Interviewer: The target is lipoprotein NlpI from an unclassified Synechococcus, possibly just one domain of it: MPLRRSLAALALALCTFSATGCDNWSFEFKGPSIEMPGFEFNSGKPNPLQISGEKKWHSGDFQGALEDFNKLIKEEPNNAYAYFSRASSLASLGKLQEAINASNKAIELDPNLAEAYENRGSVKAMMGNQGGALLDFNRAIERDENFASAYRNRGAVKSDLGNYEGALIDLNKAIKLDPNYADAYRIRALTHDRNGNVTDTCKDLKKASSLGDDSATRTLENPKNSGLCK

The starting design is a 78-residue minibinder: MSEEEEKEYKEILKLMEELDDIEDKIIAEIMEGGEDKEEKQALLKKINEVLDYLAMILQSPSPEAKEYYKKQVKKVLS

This is the structural model for those sequences.
């Protein structure tokens, strides 16, 4: 009994690196995500370049966003948040090593900027460094214990590493902090599926879909998944 | 966790933090445009593999899975 359970756990963990036939559901899995939260500035107006760059980023114009943040850094070379914003834009363009370097500069200028650690963690995971990603998500949460996206991202990495119990704890926390976090429900559904909890998988997929998660909707509508939610 | 398991956990975590710092330095060197870019990229790939296996040791639910990943670390470093 214990050996068979241990071999099953190992086989399930190895499925995250091998063929797609291990999951019960045909998921569109997406690891940790790149974020661009809105700038908050307590003592005055943000620089117009910060505002413009954020608007471009959210519209999908990542190159235009990058150009604005580069100009901002030229004007304000010690602005840690601008380097983080540059890192987020670079990551969205797939320039992952440049994004790490920009995040490192942001952290050097402000070691308490939780967003920079979270961004660096997400980029590390995209580069295939899930160990480094875990370290950075821990650092982000240490700086902001209410950082819903950092919990969601750490949960995603733990799920990929086969720690489904630890992943569910983190994903439950992300959902508690933001009950409308569609992404977190979708990742919790995947984690439940990997953990063999078909009922919970279905419940979370329906919730994510109702919150507008297109990947969850496509998963529910996929003919290969027909009958799993009945 | 036993005291032995907690000490091993902390030692592995410390090694991961050291490798993470080395990786950040290598990335900074690549961005500076120096020579040996291909060699540095290959080293990053090895460090990433070791970091992932160390993370799997820490996140693994069973002694058998931990032993498998320990063997993989030795294989990458050889």
């Amino acid at each position: 009994m214990p050996l068979r359970r241990s071999l099953a756990a190992l086989a399930l963990a190895l499925c995250t690196f091998s063929a797609t036939g291990c999951d019960n559901w045909s998921f569109e899995f997406k690891g940790p995500s790149i974020e661009m939260p809105g700038f908050e500035f307590n003592s005055g107006k943000p620089n117009p370049l910060q505002i413009s760059g954020e608007k471009k980023w959210h519209s999908g114009d990542f190159q235009g966003a990058l150009e604005d943040f580069n100009k901002l850094i030229k004007e304000e070379p010690n602005n840690a948040y601008a380097y983080f914003s540059r890192a987020s834009s670079l990551a969205s363009l797939g320039k992952l090593q440049e994004a790490i370097n920009a995040s490192n500069k942001a952290i050097e200028l402000d070691p308490n900027l939780a967003e920079a650690y979270e961004n660096r963690g997400s980029v590390k995971a995209m580069m295939g460094n899930q160990g480094g990603a875990l370290l950075d998500f821990n650092r982000a949460i240490e700086r902001d214990e209410n950082f819903a996206s950092a919990y969601r991202n750490r949960g995603a990495v733990k799920s990929d590493l086969g720690n489904y119990e630890g992943a569910l704890i983190d994903l439950n926390k992300a959902i508690k902090l933001d009950p409308n976090y569609a992404d977190a429900y979708r990742i919790r559904a995947l984690t439940h599926d990997r953990n063999g909890n078909v009922t919970d998988t279905c419940k979370d997929l329906k919730k994510a879909s109702s919150l507008g998660d297109d990947s969850a909707t496509r998963t529910l509508e996929n003919p290969k998944n027909s009958g799993l939610c009945k | 966790m036993s005291e032995e398991e907690e000490k091993e956990y902390k030692e592995i975590l410390k090694l991961m933090e050291e490798l993470d710092d080395i990786e950040d330095k290598i990335i900074a060197e690549i961005m500076e445009g120096g020579e040996d870019k291909e060699e540095k990229q290959a080293l990053l790939k090895k460090i990433n593999e070791v970091l992932d296996y160390l993370a799997m040791i820490l996140q693994s639910p069973s002694p058998e899975a931990k032993e498998y990943y320990k063997k993989q670390v030795k294989k990458v470093l050889s």

All structures and binding effects here are computed predictions, not measurements.

The first step pairs A28G with E49K. Binder A28, in helix 1, grazes target N101, while E49, in helix 2, has no steady target contact. Do these swaps leave binding unchanged?

Designer: No, predicted binding goes up, and both enter the working design. G28 still grazes target N101 and K49 finds no steady partner, so the contacts don't explain the gain.

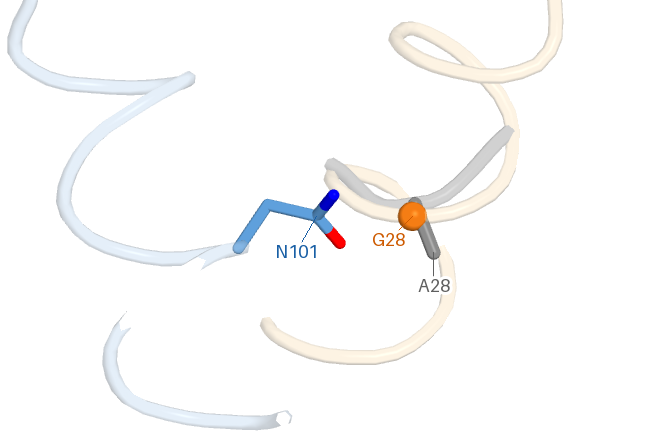
A28G beside target N101, with the old side chain gray, the new one orange and target residues blue. Throughout, dashed lines are the polar contacts of just the one model drawn; the text counts only contacts that most of the models share.

Interviewer: Binder M31, in helix 1, rests against target Q97, E98 and N101. Should I expect M31A to leave binding intact, or change it?

Designer: Expect a change, much for the worse, so M31 stays. Alanine only brushes target N101. Binder Q41 also loses its hydrogen bond to target Q97, and binder Q59 its packing against target L161. A methyl group is probably too small to cover this patch.

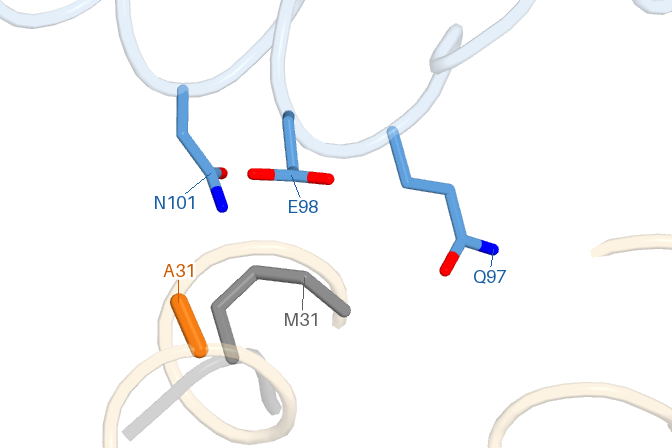
M31A with target Q97, E98 and N101.

Interviewer: Binder D52, in helix 2, lightly touches target G128, Q130, G131 and L161. Does D52N hurt binding?

Designer: No, it is predicted to help, and it joins the working design. N52 hydrogen-bonds to the target backbone at G128, Q130 and G131, though binder L51 loses its packing against target N129. The likely advantage is that an amide can donate hydrogen bonds as well as accept them, and carries no charge to bury.

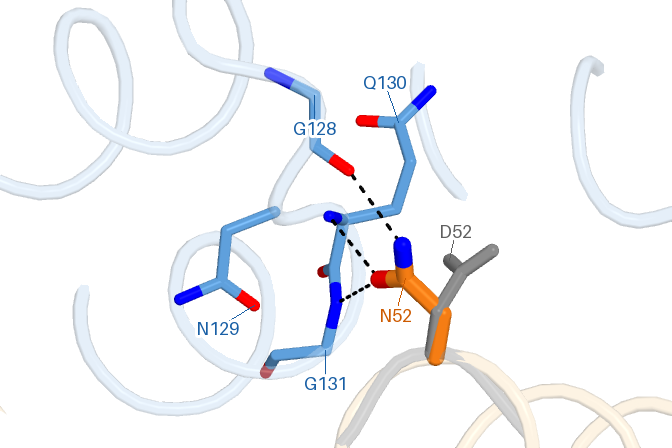
D52N with target G128, N129, Q130 and G131, the old binder laid onto the new pose.

Interviewer: Also in helix 2, binder L44 grazes target Q97, and binder M56 lies against target L161. With L44Q and M56V, would binding get stronger?

Designer: No, it is predicted to weaken, and neither is kept. Q44 has no steady contact, and V56 hardly reaches target L161. Hydrogen bonds from binder Q41 to target Q97 and binder N48 to target N129 disappear. Valine may be too short, but L44Q could share the blame.

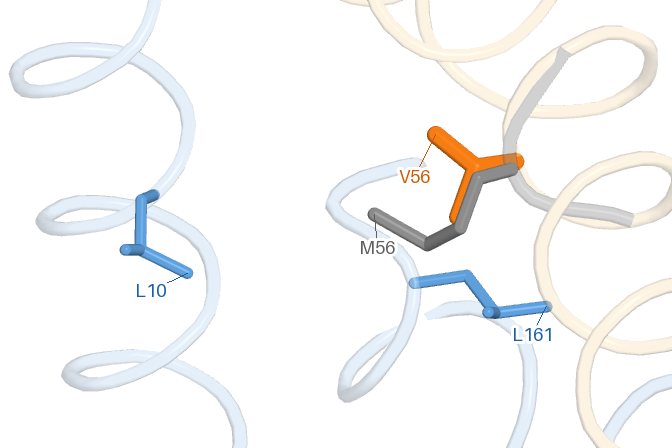
M56V with target L10 and L161.

Interviewer: Binder Q59, in helix 2, sits against target L134, L161 and N163, hydrogen-bonding to the last. Does Q59I do anything to binding at all?

Designer: Yes, it weakens predicted binding, so Q59 stays. Isoleucine still meets target L161 and N163 but loses L134 and the hydrogen bond. This spot seems to suit glutamine's reach and polar tip.

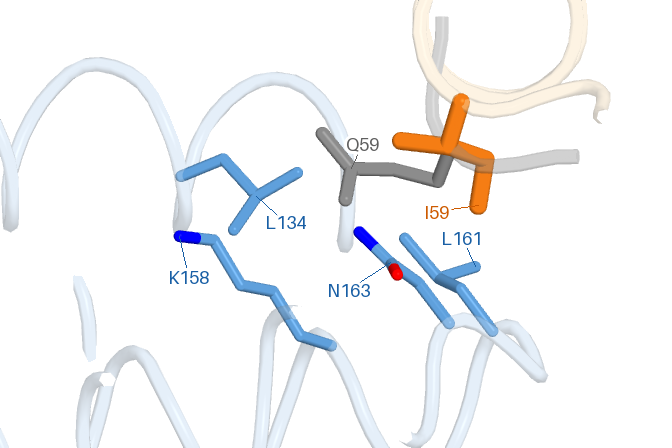
Q59I with target L134, K158, L161 and N163.

Interviewer: Binder D21, in helix 1, has no steady target contact. Binder L51, in helix 2, skims target N129, G131 and G132. Do D21G and L51R leave binding unchanged?

Designer: No, predicted binding falls sharply, and both are dropped. The binder cannot be placed reliably, so there are no new contacts to read. Arginine may crowd the target's glycines, or glycine may destabilize the binder's helix 1.

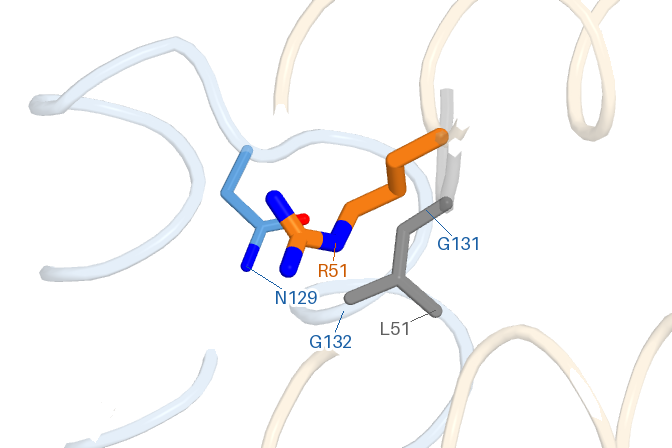
L51R with target N129, G131 and G132.

Interviewer: Binder M31 covers target Q97, E98 and N101, while binder A55, in helix 2, brushes target G131 and L161. Should I expect M31Q with A55G to leave binding intact, or change it?

Designer: Expect a large change for the worse, so neither is kept. Q31 touches and hydrogen-bonds to target N101 but gives up Q97 and E98, and G55 brushes only target G131. Binder L51 regains packing on target N129, while binder Q41 loses its bond to target Q97. Position 31 may need a nonpolar side chain, though glycine could also loosen helix 2.

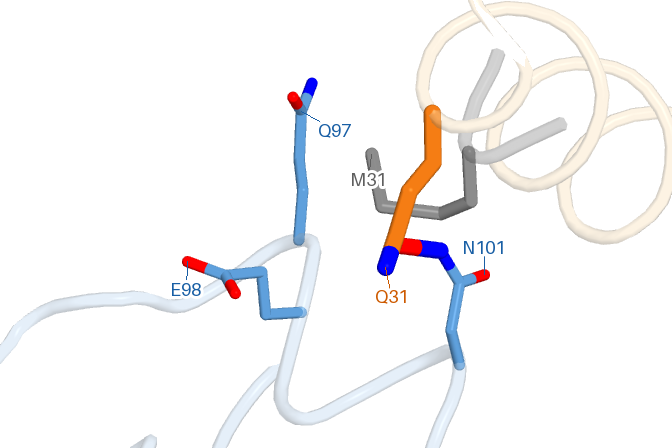
M31Q with target Q97, E98 and N101.

Interviewer: Binder D24, in helix 1, forms salt bridges with target R120 and K124, and binder M31 still covers its patch. Does D24N with M31V hurt binding?

Designer: No, the pair is predicted to help, and both enter the working design. N24 lies against target R120, hydrogen-bonds to K124 and makes a backbone hydrogen bond to N104, apparently making the salt bridges dispensable. V31 keeps the packing on target Q97, E98 and N101 that alanine and glutamine fail to preserve. Neither swap can be credited alone.

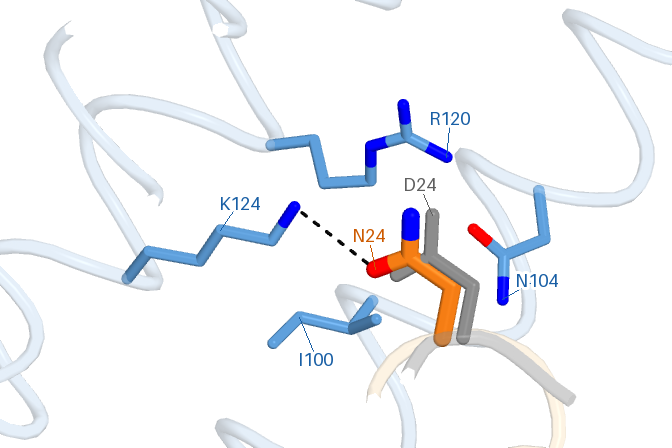
D24N with target I100, N104, R120 and K124.

Interviewer: Binder S62, in a loop, and K75, in helix 3, have no steady target contact. Do S62D and K75E do anything to binding?

Designer: Not really, the prediction is about neutral, and the working design stands. Neither new side chain engages the target steadily, which probably explains why the charges matter little.

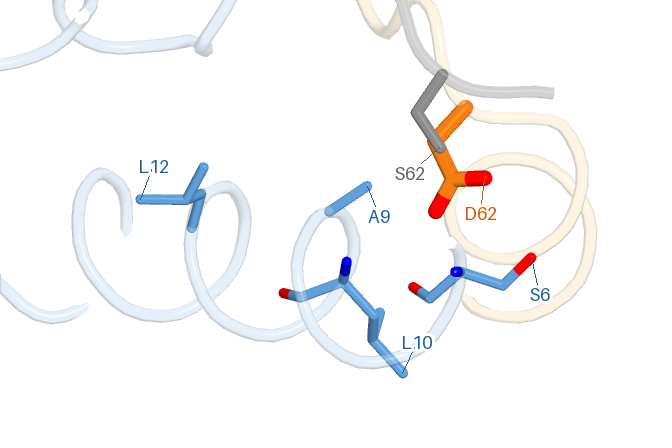
S62D with target S6, A9, L10 and L12.

Interviewer: Binder N48, in helix 2, leans on target N129, while binder P63, in helix 3, has no steady partner. With N48K and P63K, would binding get stronger?

Designer: No, predicted binding stays about the same, so neither is adopted. K48 lies along target G128 and N129 and hydrogen-bonds to the backbone of M127, while binder K63 stays unengaged. The cost of pinning a flexible lysine may offset the new bond.

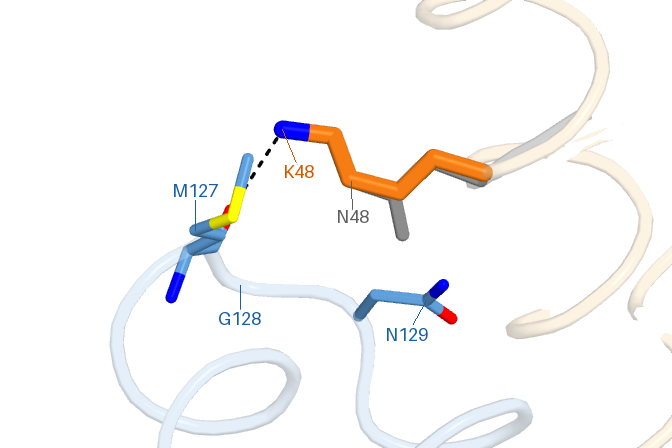
N48K with target M127, G128 and N129.

Interviewer: Binder E23, in helix 1, hydrogen-bonds to target N129, and binder S62 remains free of the target. Do E23N and S62D leave binding unchanged?

Designer: Yes, it is roughly unchanged in the prediction, and the working design stays as it is. The shorter N23 only grazes target N129, and D62 makes no steady contact. That hydrogen bond seems to contribute little.

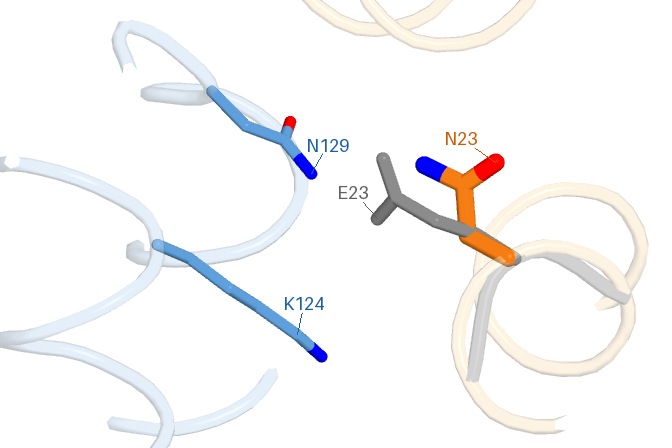
E23N with target K124 and N129.

Interviewer: In helix 1, binder M16 sits against target G131 and L135, and binder I27 against target Q97 and I100. Should I expect M16L with I27L to leave binding intact, or change it?

Designer: Expect it to get much worse, so both are discarded. The leucines keep the same partners, but binder N24 loses its backbone bond to target N104, and binder Q41 its bond to target Q97. A different side-chain shape at either site may shift how the binder sits, even with similar hydrophobicity.

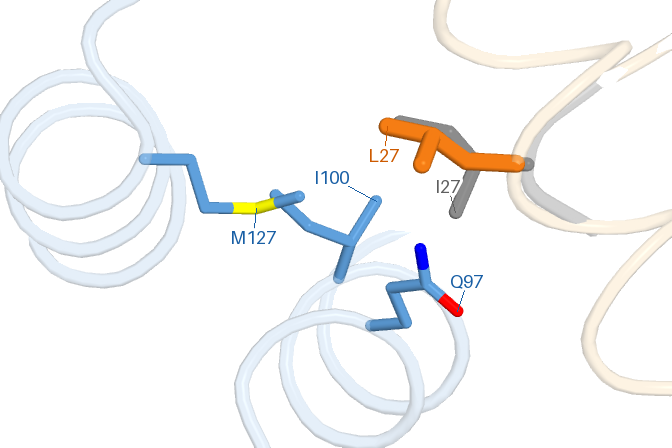
I27L with target Q97, I100 and M127.

Interviewer: Binder N24 engages target N104, R120 and K124, a helical turn from where binder I27 meets target Q97 and I100. Do N24L and I27E hurt binding?

Designer: Yes, predicted binding suffers badly, and neither is kept. L24 rests only on target N104, without hydrogen bonds, and E27 just skims target Q97, I100 and N104. Binder V31 loses its packing on target Q97 and E98, and binder Q41's hydrogen bond goes too. The pair probably puts a nonpolar group where polar bonds are useful and a charge where packing is needed.

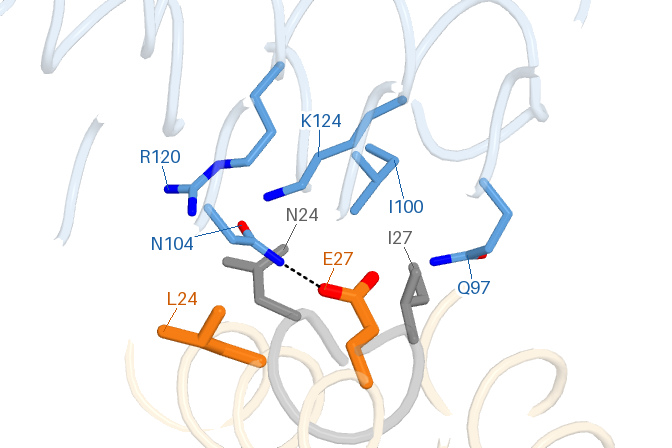
N24L and I27E with target Q97, I100, N104, R120 and K124.

Interviewer: Binder L13, in helix 1, just reaches target L135, and binder E64, in helix 3, has no steady contact. With L13V and E64D, would binding get stronger?

Designer: No, computed binding stays about level, so the working design stands. Neither V13 nor D64 touches the target steadily, suggesting both positions are peripheral.

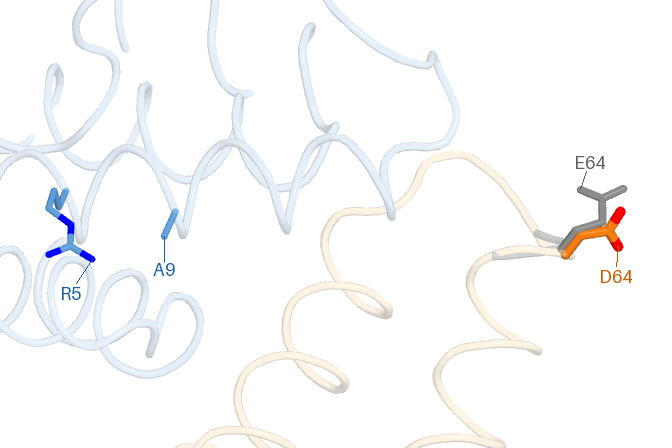
E64D with target R5 and A9.

Interviewer: Binder I27 rests on target Q97 and I100, and binder E32, also in helix 1, brushes target N101. Do I27F and E32H do anything to binding?

Designer: Yes, they weaken it in the prediction, and both are dropped. F27 keeps target Q97 and I100 and adds M127, while H32 still brushes target N101. The contacts don't explain the loss, though the ring may fit awkwardly.

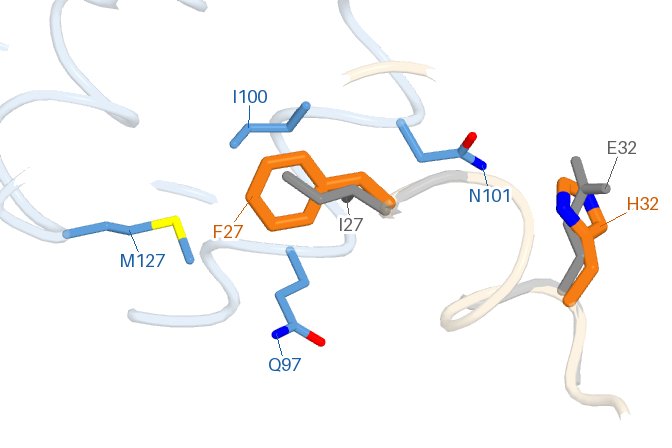
I27F and E32H with target Q97, I100, N101 and M127.

Interviewer: In helix 1, binder I30 grazes target Q97, as binder E32 does target N101. Do I30W and E32M leave binding unchanged?

Designer: No, predicted binding drops steeply, so neither stays. W30 presses against target Q97, which loses its hydrogen bond with binder Q41, and M32 only grazes target N101. The bulky ring may disrupt that bond, though its effect isn't isolated.

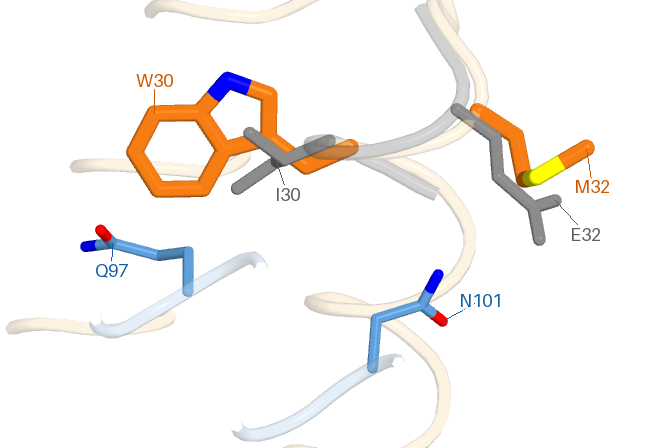
I30W and E32M with target Q97 and N101.

Interviewer: Binder I27 meets target Q97 and I100, and binder A55 now lightly touches target G131, L134 and L161. Should I expect I27V with A55R to leave binding intact, or change it?

Designer: Expect a large loss, so both are rejected. No trustworthy arrangement of the complex emerges to show why. Arginine may not fit in alanine's space, and valine may underfill position 27.

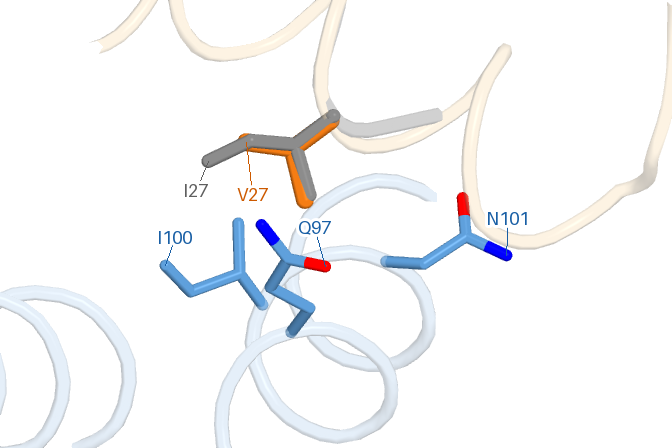
I27V with target Q97, I100 and N101.

Interviewer: Binder L51 skims target N129, G131 and G132. Does L51Y hurt binding?

Designer: Yes, it is predicted to hurt greatly, so L51 stays. Tyrosine packs more closely on those same residues, but binder M16 loses its hold on target L135. The ring may wedge the surfaces apart, which would also fit the loss with the pair containing L51R.

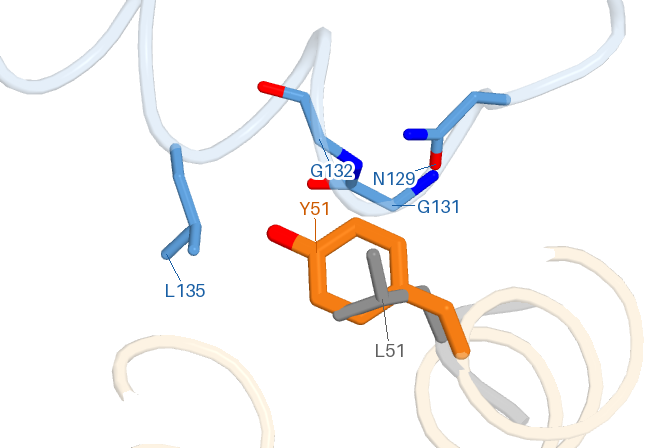
L51Y with target N129, G131, G132 and L135.

Interviewer: Which design comes out best overall?

Designer: The one carrying D24N, A28G, M31V, E49K and D52N. Its predicted binding is far better than the start's, and its interface is confidently modelled. Its sequence is: MSEEEEKEYKEILKLMEELDDIENKIIGEIVEGGEDKEEKQALLKKINKVLNYLAMILQSPSPEAKEYYKKQVKKVLS

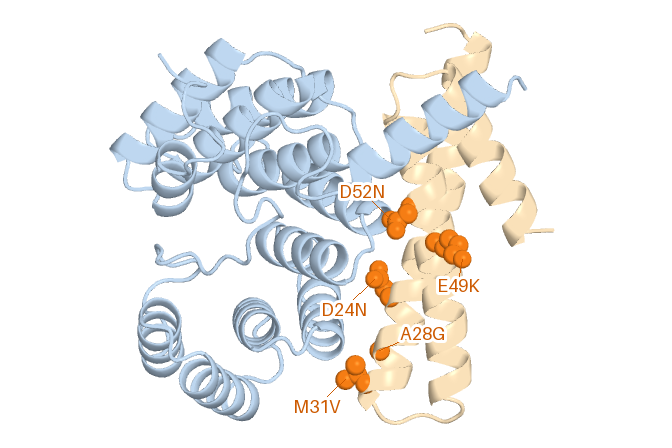
The whole final complex, with the target pale blue, the binder pale orange and side chains that differ from the start as orange spheres.

Interviewer: What does this target want from a binder?

Designer: On binder helix 1, the predictions favor medium-sized nonpolar side chains against target Q97 to N101: isoleucine at 27, and valine or methionine at 31. Every replacement of I27 fares worse, though always alongside another swap. Position 24 appears to suit a polar group, not necessarily charged, facing target R120 and K124. Binder M16 and E17 lie against target L135, and binder D20 forms salt bridges with target K124 and R139, although no swap probes E17 or D20.

On helix 2, the predictions favor amides: N52 for the target backbone at G128, Q130 and G131, Q59 for target N163, and Q41 for target Q97, a bond that vanishes in many of the losing steps. In helix 3, binder Y69 rests on target A13. The swaps tried at binder 13, 23, 48, 62, 63, 64 and 75 change little.

The predictions argue against trimming binder position 31 to alanine, removing the polar tip at 59, or adding bulk at 51 and probably at 30 and 55. A bigger side chain can touch more of the target while costing contacts elsewhere.